The target is a dihydroneopterin aldolase/epimerase domain-containing protein from Helicobacter.

Target sequence: MEQITLHIENLTFEAIIGILECERLNPQKILVEAHITYTYQSEHYLDYVLISEIIRHHLQTKTYELLESALIDIIDDLKAQFNTITCITLCIKKPDILAPLVVGASVTKTF

Starting antibody Fv, numbered sequentially along each chain: VH: EVTLKESGPALVKPTQTLTLTCTFSGFSRSPSSTDIGWIRQPPGKALEWLANIYSLNQKVYNPSLKNRLTISKDTSKNQVVLTMTNMDPVDTATYYCARVRGLAFDVWGQGTMVTVSS VL: DIQMTQSPSSLSASVGDRVTITCLASEDVRLFLAWYQQKPGKAPKLLIYATKYLQSGVPSRFSGSGSGTDYTLTISSLQPEDFATYYCQQNYDVPFTFGGGTKVEIK

Co-folded model of the target and the binder:
């Protein structure tokens, strides 16, 4: 059995996220990076295109307020759907809201 | 074990407001574990999605019914409530609540039949 | 709204047959496609999510495939308990729409 890490980098799109009034009303650009480690056996691989789309879909449909809530929710959902996952690092950044300061949060969770 | 059960009136007159309650148990403290949706099925017909309420109280409605639907959550009672105004005979259906997990409805209640007639 | 067209609307098959059900979306649903089984008088049961991933407890004779607008559910060897109505559903874009159903009957 092998441990494989998927690399998802430079995932960029607009979403409603944050607690500020302007953030609740207007989509903003976000930058997402994910590293997903899973147990690979018998050619049962995880599809990084699908996982990227799942991450984007959650961020675009659930209109999260806190970055921390988004990170935890997405990580738990991915683990629940893909039981072979053993570790997830997820990072979400908001490059524009306090420009030139780039703010964000990340979480690493091992299972 | 996650369980869900719908409750509400079996018969509603046209123009009245329908109130349905979904009572759930076995949910964990994870934010995503309490995401609940409502789906209906007219007799002999396909399923129609109505609304979702997510664990952080975010709400998404079917646009065709948005003006008639209200969804709310009372976590102290482990309940989700769906209200649908101005009922019409075409709204006769079995109404289901279900857990939203990932990209699907993975656990369903048994459903409650609602008939709308004079 | 994304329209989901299932075919066939019904089919007759024998135990042991390979059964294929098709779901056509009016727009690309980017693999956000689920399949449900429903028996008369019962709630739907999730079989497959995200095109190809089996829900826990679902027999391996069920499989899903597809991409873009075209998706299929396959039952490799039909069993007596598989006679039911099957629905696809897209959960890519609101409203989250279901197909019209495919009734699988005993031949």
């Amino acid at each position: 059995m092998e441990q494989i890490t998927l690399h998802i980098e430079n995932l960029t799109f607009e979403a409603i996220i944050g607690i500020l009034e302007c953030e609740r009303l207007n989509p903003q650009k976000i930058l997402v990076e994910a590293h997903i480690t899973y147990t690979y056996q018998s050619e049962h691989y995880l599809d990084y295109v699908l996982i990227s789309e799942i991450i984007r879909h959650h961020l675009q449909t659930k209109t999260y307020e806190l970055l921390e809530s988004a990170l935890i929710d997405i990580i738990d959902d991915l683990k629940a759907q893909f039981n072979t996952i053993t570790c997830i690092t997820l990072c979400i950044k908001k490059p524009d809201i306090l420009a030139p300061l780039v703010v964000g949060a990340s979480v690493t969770k091992t299972f | 074990e996650v369980t869900l059960k719908e409750s509400g009136p079996a018969l509603v007159k046209p123009t009245q407001t329908l109130t349905l309650t979904c009572t759930f148990s076995g949910f964990s403290r994870s934010p995503s574990s309490t995401d609940i949706g409502w789906i209906r099925q007219p007799p002999g017909k396909a399923l129609e999605w109505l609304a979702n309420i997510y664990s952080l109280n975010q709400k998404v409605y079917n646009p065709s019914l948005k003006n008639r639907l209200t969804i709310s959550k009372d976590t102290s009672k482990n309940q989700v409530v769906l209200t649908m105004t101005n009922m019409d005979p075409v709204d006769t259906a079995t109404y289901y609540c279900a857990r939203v997990r990932g990209l699907a409805f993975d656990v369903w209640g048994q459903g409650t039949m609602v008939t709308v007639s004079s | 709204d994304i329209q989901m067209t299932q075919s066939p609307s019904s089919l007759s098959a024998s135990v042991g047959d390979r059964v294929t059900i098709t779901c056509l979306a009016s727009e690309d649903v980017r693999l956000f496609l689920a399949w449900y089984q429903q028996k008369p008088g019962k709630a739907p049961k999730l079989l497959i999510y995200a095109t190809k991933y089996l829900q826990s407890g679902v027999p391996s004779r069920f499989s899903g495939s597809g991409s873009g607008t075209d998706y299929t559910l396959t039952i490799s060897s039909l069993q007596p308990e598989d006679f039911a109505t099957y629905y696809c559903q897209q959960n890519y874009d609101v409203p989250f729409t279901f197909g019209g159903g495919t009734k699988v009957e005993i031949k």

All structures and binding effects described here are predicted by computation, and none has been measured.

The first mutant carries heavy-chain G102S in CDR-H3, where the glycine backbone hydrogen-bonds to target D77. Predicted affinity rises over the starting design, and this mutant becomes the reference, on which further substitutions are built. The serine hydrogen-bonds to D77 and rests against target H58, while heavy-chain L103 gains contact with target Q81. A small side chain probably fills space that glycine leaves empty.

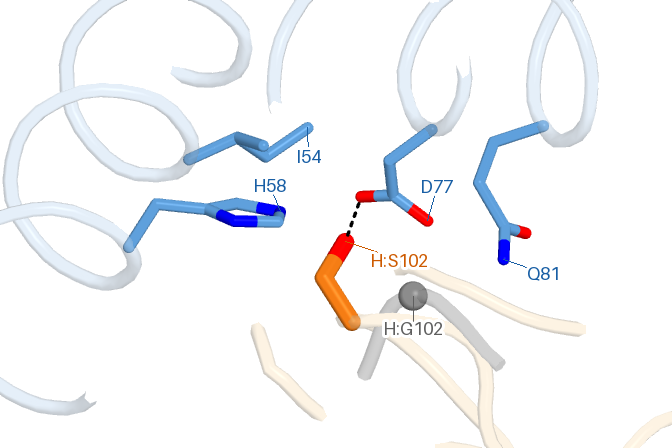
Heavy-chain G102S, with the old side chain in gray, the new one in orange, and target I54, H58, D77 and Q81 in blue. Dashes in these pictures mark polar contacts in a single prediction; the description keeps to bonds found in a majority of the models.

Heavy-chain L103P replaces the neighboring leucine, which lies against target I54, Q81 and F82. The calculation strongly disfavors it, and leucine stays. Proline only grazes Q81, and heavy-chain S102 trades its hydrogen bond to target D77 for a backbone bond to Q81. Lost hydrophobic packing is the likely cost, perhaps compounded by the constraint that proline places on the loop.

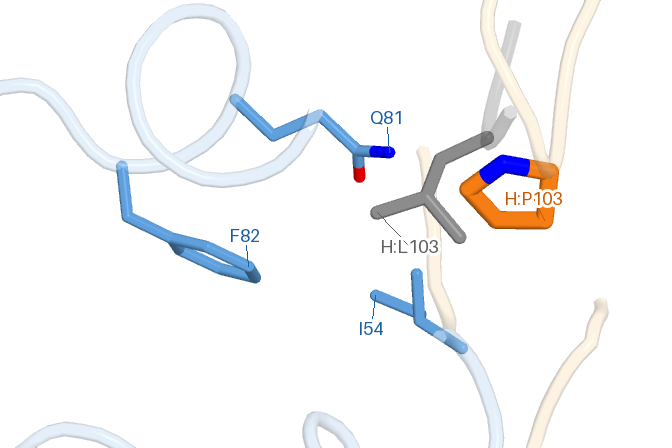
Heavy-chain L103P with target I54, Q81 and F82.

In CDR-H1, heavy-chain S30N alters a serine in marginal contact with target D76. Predicted affinity is essentially unchanged, so the reference stands. The asparagine finds no lasting partner, which suggests that this position lies at the edge of the interface.

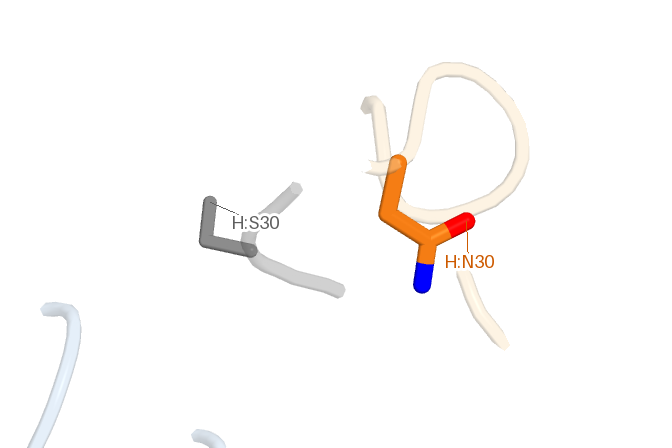
Heavy-chain S30N, with the old binder superimposed on the new pose and no target residue near enough to draw.

Heavy-chain S30V puts a branched, nonpolar group in place of the same serine beside target D76. The calculation shows no preference, and serine is kept. Valine does pack against D76, but a hydrocarbon next to a carboxylate presumably offers little.

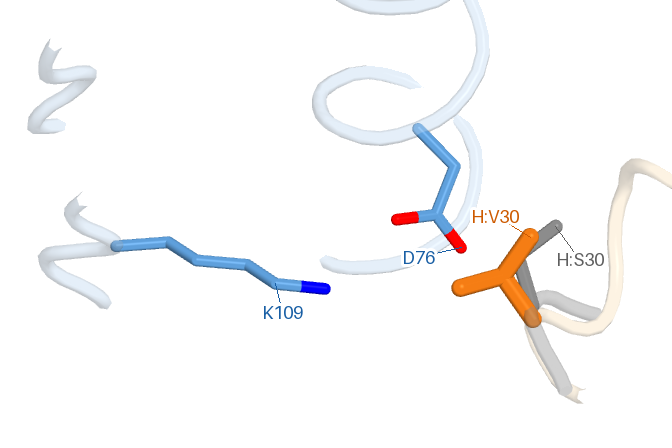
Heavy-chain S30V with target D76 and K109.

Heavy-chain S55K lengthens a CDR-H2 residue that only just reaches target D73. The mutant is level with the reference in predicted affinity and is not adopted. Lysine lies against D73 and forms a salt bridge with it. The cost of desolvating the charges and ordering a flexible side chain may cancel the attraction.

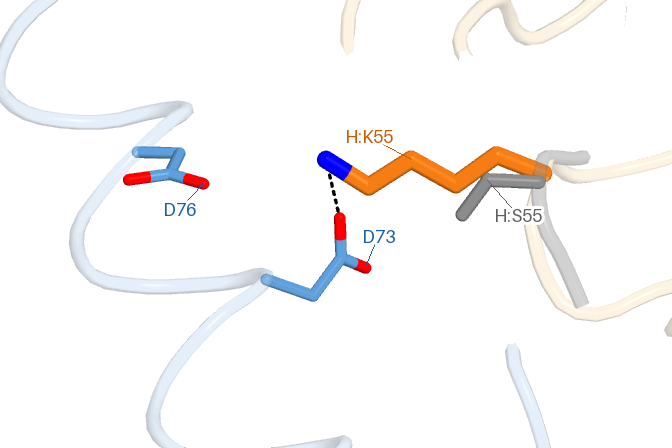
Heavy-chain S55K with target D73 and D76.

Heavy-chain D35A removes a CDR-H1 carboxylate that forms a salt bridge with target K62 but also sits near the like charge of target D73. Predicted affinity falls, and aspartate is retained. Alanine makes no stable contact, although heavy-chain S55 gains a hydrogen bond to D73, and heavy-chain L56 and Q58 settle against target S69 and Y64, respectively. The pairing with K62 appears to be worth more than these additions and any relief of repulsion.

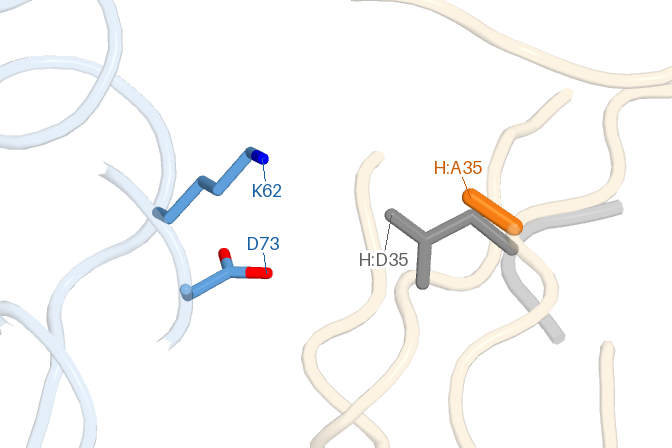
Heavy-chain D35A with target K62 and D73.

Heavy-chain S102I replaces the serine that touches target H58 and hydrogen-bonds to target D77. The calculation rates the two residues about equally, leaving serine in place. Isoleucine packs against target I54, H57 and H58, and this broader contact plausibly compensates for the missing hydrogen bond.

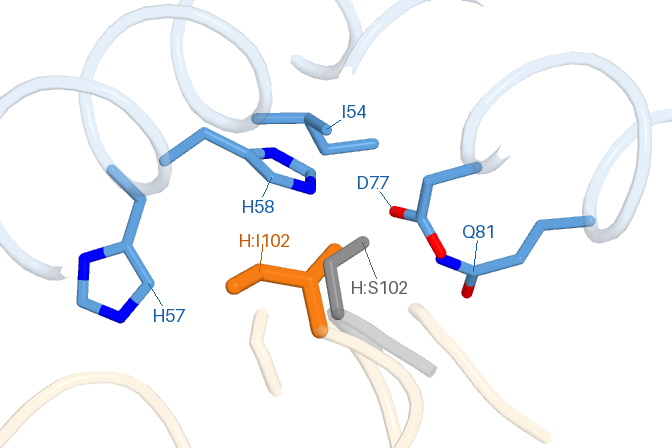
Heavy-chain S102I with target I54, H57, H58, D77 and Q81.

Heavy-chain S102L exchanges that serine, with its contacts to target H58 and D77, for an isomer of isoleucine. This mutant is disfavored by the calculation and set aside. Leucine lies against target Q81, with neither the hydrogen bond of serine nor the packing of isoleucine. Shape seems to matter more than hydrophobicity here, since serine and isoleucine both reach H58 and leucine does not.

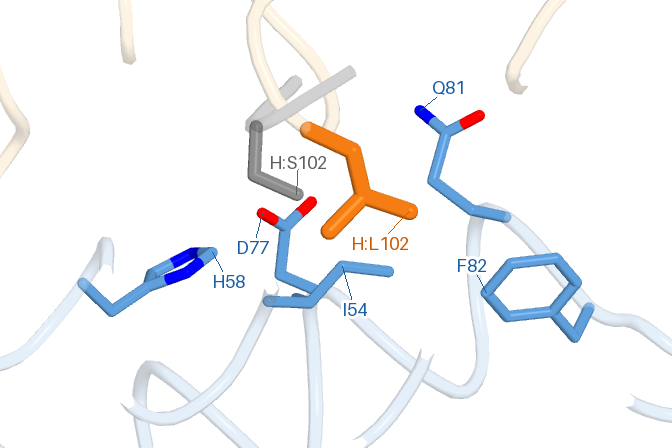
Heavy-chain S102L with target I54, H58, D77, Q81 and F82.

Light-chain F32E introduces a charge into CDR-L1, where phenylalanine covers target E53, I54 and H57. The calculation favors the substitution, which enters the reference. Glutamate forms a salt bridge with target R56 and a hydrogen bond to H57, despite the like charge of E53 nearby. Heavy-chain L103 and light-chain F96 also gain packing against H57. Meanwhile, L103 leaves target Q81, and the hydrogen bonds from heavy-chain S102 to target D77 and from the light-chain Y92 backbone to H57 disappear. A polar residue probably suits this charged helical face better than an aromatic ring, though the wider rearrangement may also contribute.

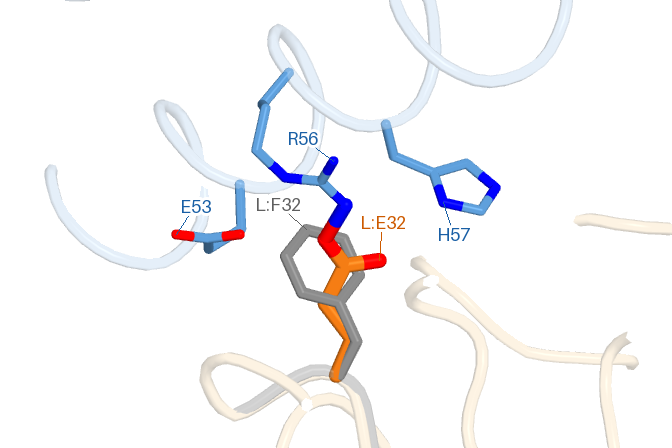
Light-chain F32E with target E53, R56 and H57, the old binder superimposed on the new pose.

Heavy-chain Y54W enlarges the CDR-H2 aromatic residue that rests on target K62. Predicted affinity falls, so tyrosine remains. Tryptophan keeps the K62 contact and hydrogen-bonds to the backbone of target T61. Elsewhere, heavy-chain R101 gains a salt bridge with target D77, and light-chain F96 loses contact with target H57. The larger ring may disturb the fit of neighboring loops, but the contacts alone do not clearly explain the result.

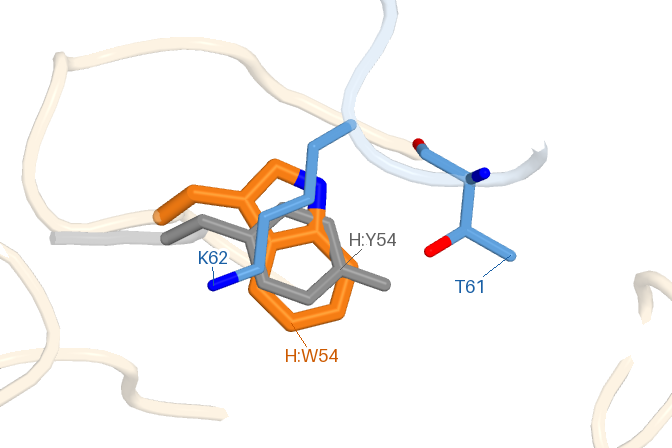
Heavy-chain Y54W with target T61 and K62.

In the same loop, heavy-chain L56R replaces a leucine lying against target Y64 and S69. Predicted affinity rises, and the arginine is carried forward. It keeps the contact with S69, gives up Y64 and forms a salt bridge with target D73. The gain likely comes from reaching this acidic residue with a compatible polar group, which leucine lacks.

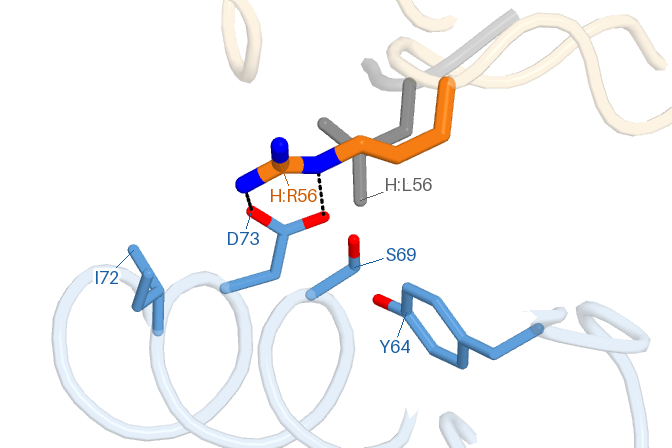
Heavy-chain L56R with target Y64, S69, I72 and D73.

Heavy-chain L103D places a carboxylate where leucine now packs against target I54 and H57. Predicted affinity falls steeply, and the substitution is dropped. Aspartate touches and hydrogen-bonds to H57 but loses I54. Light-chain E32 and F96 no longer pack against target E53 and T61, respectively, and light-chain Y92 loses its backbone hydrogen bond to target R56. New contacts from heavy-chain R56 to target Y64 and from light-chain A50 to target L50 do not make up the difference. Together with the proline mutant, this suggests that I54 needs a nonpolar partner long enough to reach it.

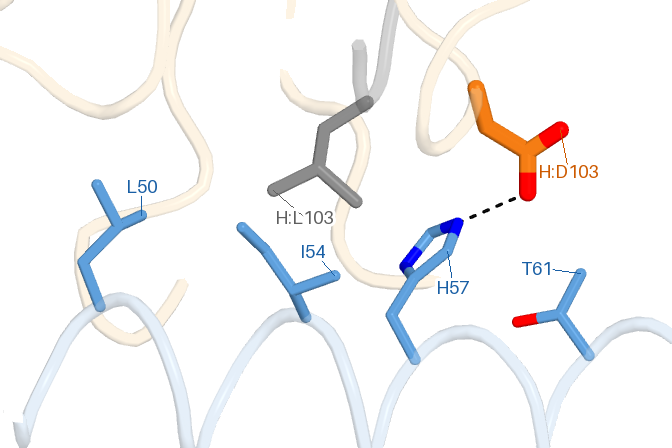
Heavy-chain L103D with target L50, I54, H57 and T61.

Heavy-chain Y54Q swaps the ring resting on target K62 for a flexible amide. The calculation disfavors this mutant, and the reference keeps tyrosine. Glutamine touches K62 and hydrogen-bonds to it, and heavy-chain V60 also meets K62. Heavy-chain R56 moves from target S69 to target I72 and D76, forming a salt bridge with the latter, while heavy-chain S55 loses a hydrogen bond to target D73. Since tryptophan also fares worse, the size and shape of tyrosine may seat the loop in a way that an added hydrogen bond cannot replace.

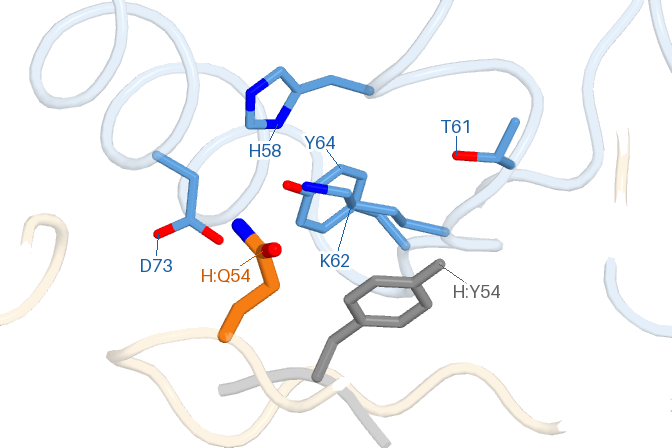
Heavy-chain Y54Q with target H58, T61, K62, Y64 and D73.

Heavy-chain S55T adds a methyl group to the serine that, in the current reference, hydrogen-bonds to target D73. Predicted affinity hardly moves, and serine stays. Threonine has no persistent target contact, so that hydrogen bond probably contributes little.

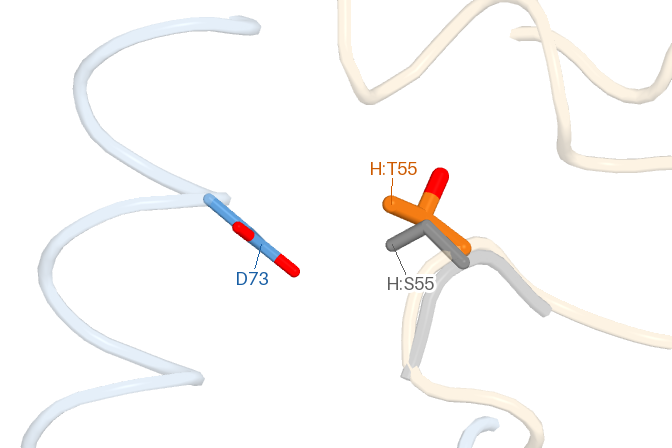
Heavy-chain S55T with target D73.

Heavy-chain R56Y replaces the arginine that touches target S69 and pairs with target D73. The exchange is neutral in the calculation, and arginine is retained. Tyrosine packs against both residues, and heavy-chain S102 gains a hydrogen bond to target Q81. A positive charge thus seems dispensable when a long side chain with a polar tip spans S69 and D73.

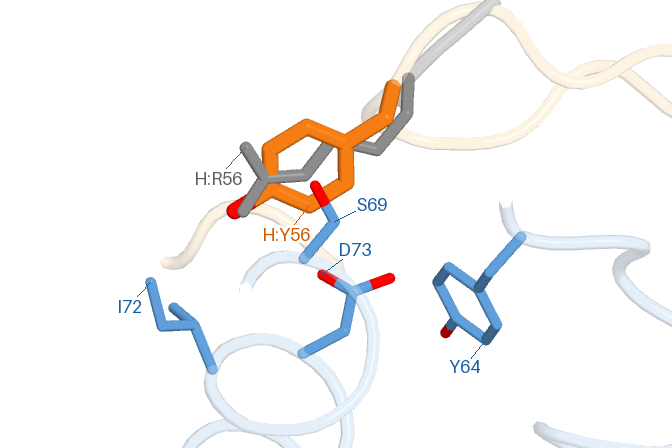
Heavy-chain R56Y with target Y64, S69, I72 and D73.

Light-chain E32N shortens and neutralizes the glutamate, which lies against target E53 and H57, hydrogen-bonds to H57 and forms a salt bridge with target R56. Predicted affinity holds steady, and the reference is unchanged. Asparagine replaces these contacts with a hydrogen bond to E53. Relief of repulsion may balance the lost salt bridge, suggesting that the earlier gain over phenylalanine owes more to polarity than to negative charge.

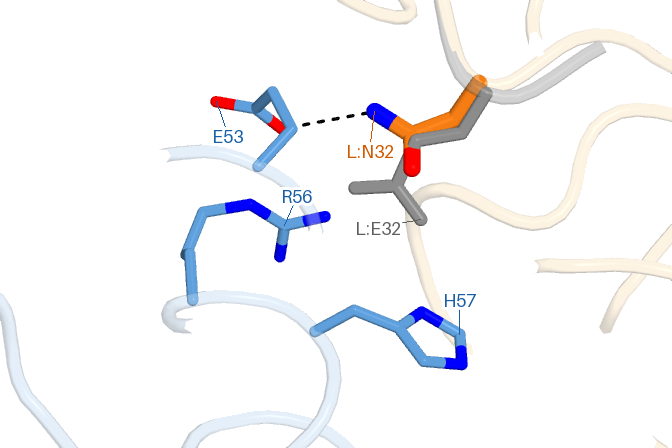
Light-chain E32N with target E53, R56 and H57.

Light-chain R30H alters a CDR-L1 arginine that rests against target E53. The calculation neither favors nor disfavors it, and arginine is kept. Histidine scarcely reaches E53, which implies that this contact carries little of the interface.

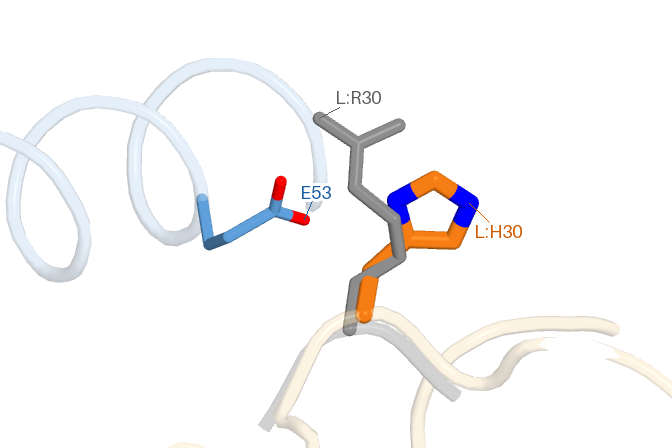
Light-chain R30H with target E53.

Light-chain Y92F removes the hydroxyl from a CDR-L3 tyrosine that packs against target R56 and hydrogen-bonds to it through the backbone. No appreciable change in predicted affinity follows, and tyrosine remains. Phenylalanine preserves both interactions, presumably because neither requires the hydroxyl.

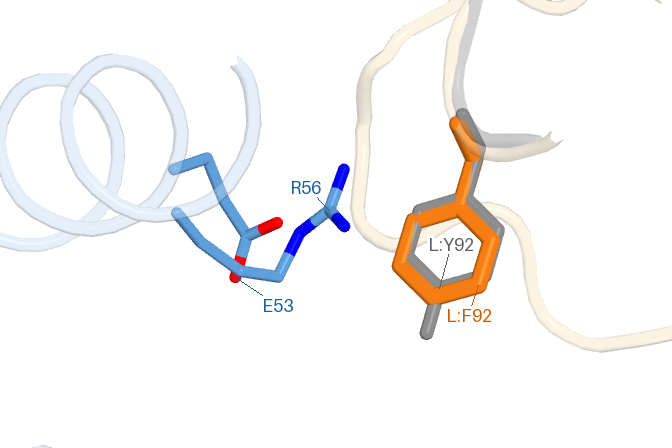
Light-chain Y92F with target E53 and R56.

The best design overall combines heavy-chain G102S + L56R with light-chain F32E. The calculation strongly favors it over the starting antibody, although confidence in its modelled interface is only moderate.

Final sequence: VH: EVTLKESGPALVKPTQTLTLTCTFSGFSRSPSSTDIGWIRQPPGKALEWLANIYSRNQKVYNPSLKNRLTISKDTSKNQVVLTMTNMDPVDTATYYCARVRSLAFDVWGQGTMVTVSS VL: DIQMTQSPSSLSASVGDRVTITCLASEDVRLELAWYQQKPGKAPKLLIYATKYLQSGVPSRFSGSGSGTDYTLTISSLQPEDFATYYCQQNYDVPFTFGGGTKVEIK

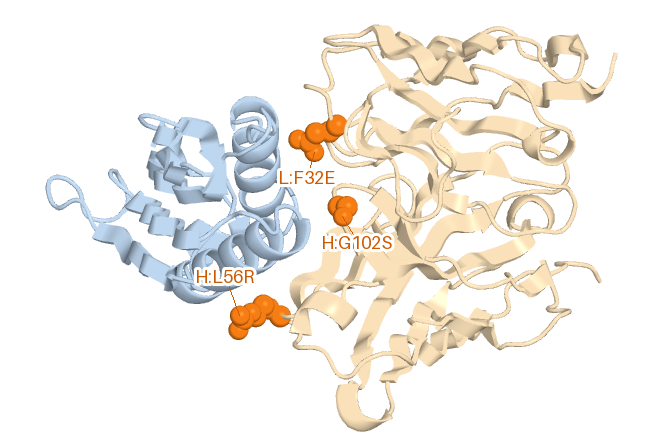
The whole final complex, with the target in pale blue, the antibody in pale orange and the side chains that differ from the start as orange spheres.

Against this target, the predictions favor a hydrophobic anchor surrounded by well-fitted polar contacts. Heavy-chain L103 supplies the anchor on target I54 and H57, while the heavy-chain D35 carboxylate and Y54 ring hold target K62. Light-chain position 32 is best served by a polar residue, glutamate or asparagine, facing the target helix that bears E53, R56 and H57. Heavy-chain position 56 benefits from arginine or tyrosine reaching target S69 and D73. At heavy-chain position 102, serine and isoleucine do about equally well, though they are compared only before light-chain F32E rearranges the contacts there.

The predictions argue most strongly against proline or aspartate at heavy-chain position 103. In the same chain, they also disfavor alanine at 35, tryptophan or glutamine at 54, and leucine at 102. Heavy-chain positions 30 and 55 and light-chain positions 30 and 92 tolerate the substitutions tried without benefiting from them. An added salt bridge or hydrogen bond does not reliably raise predicted affinity, especially when it comes at the expense of existing packing.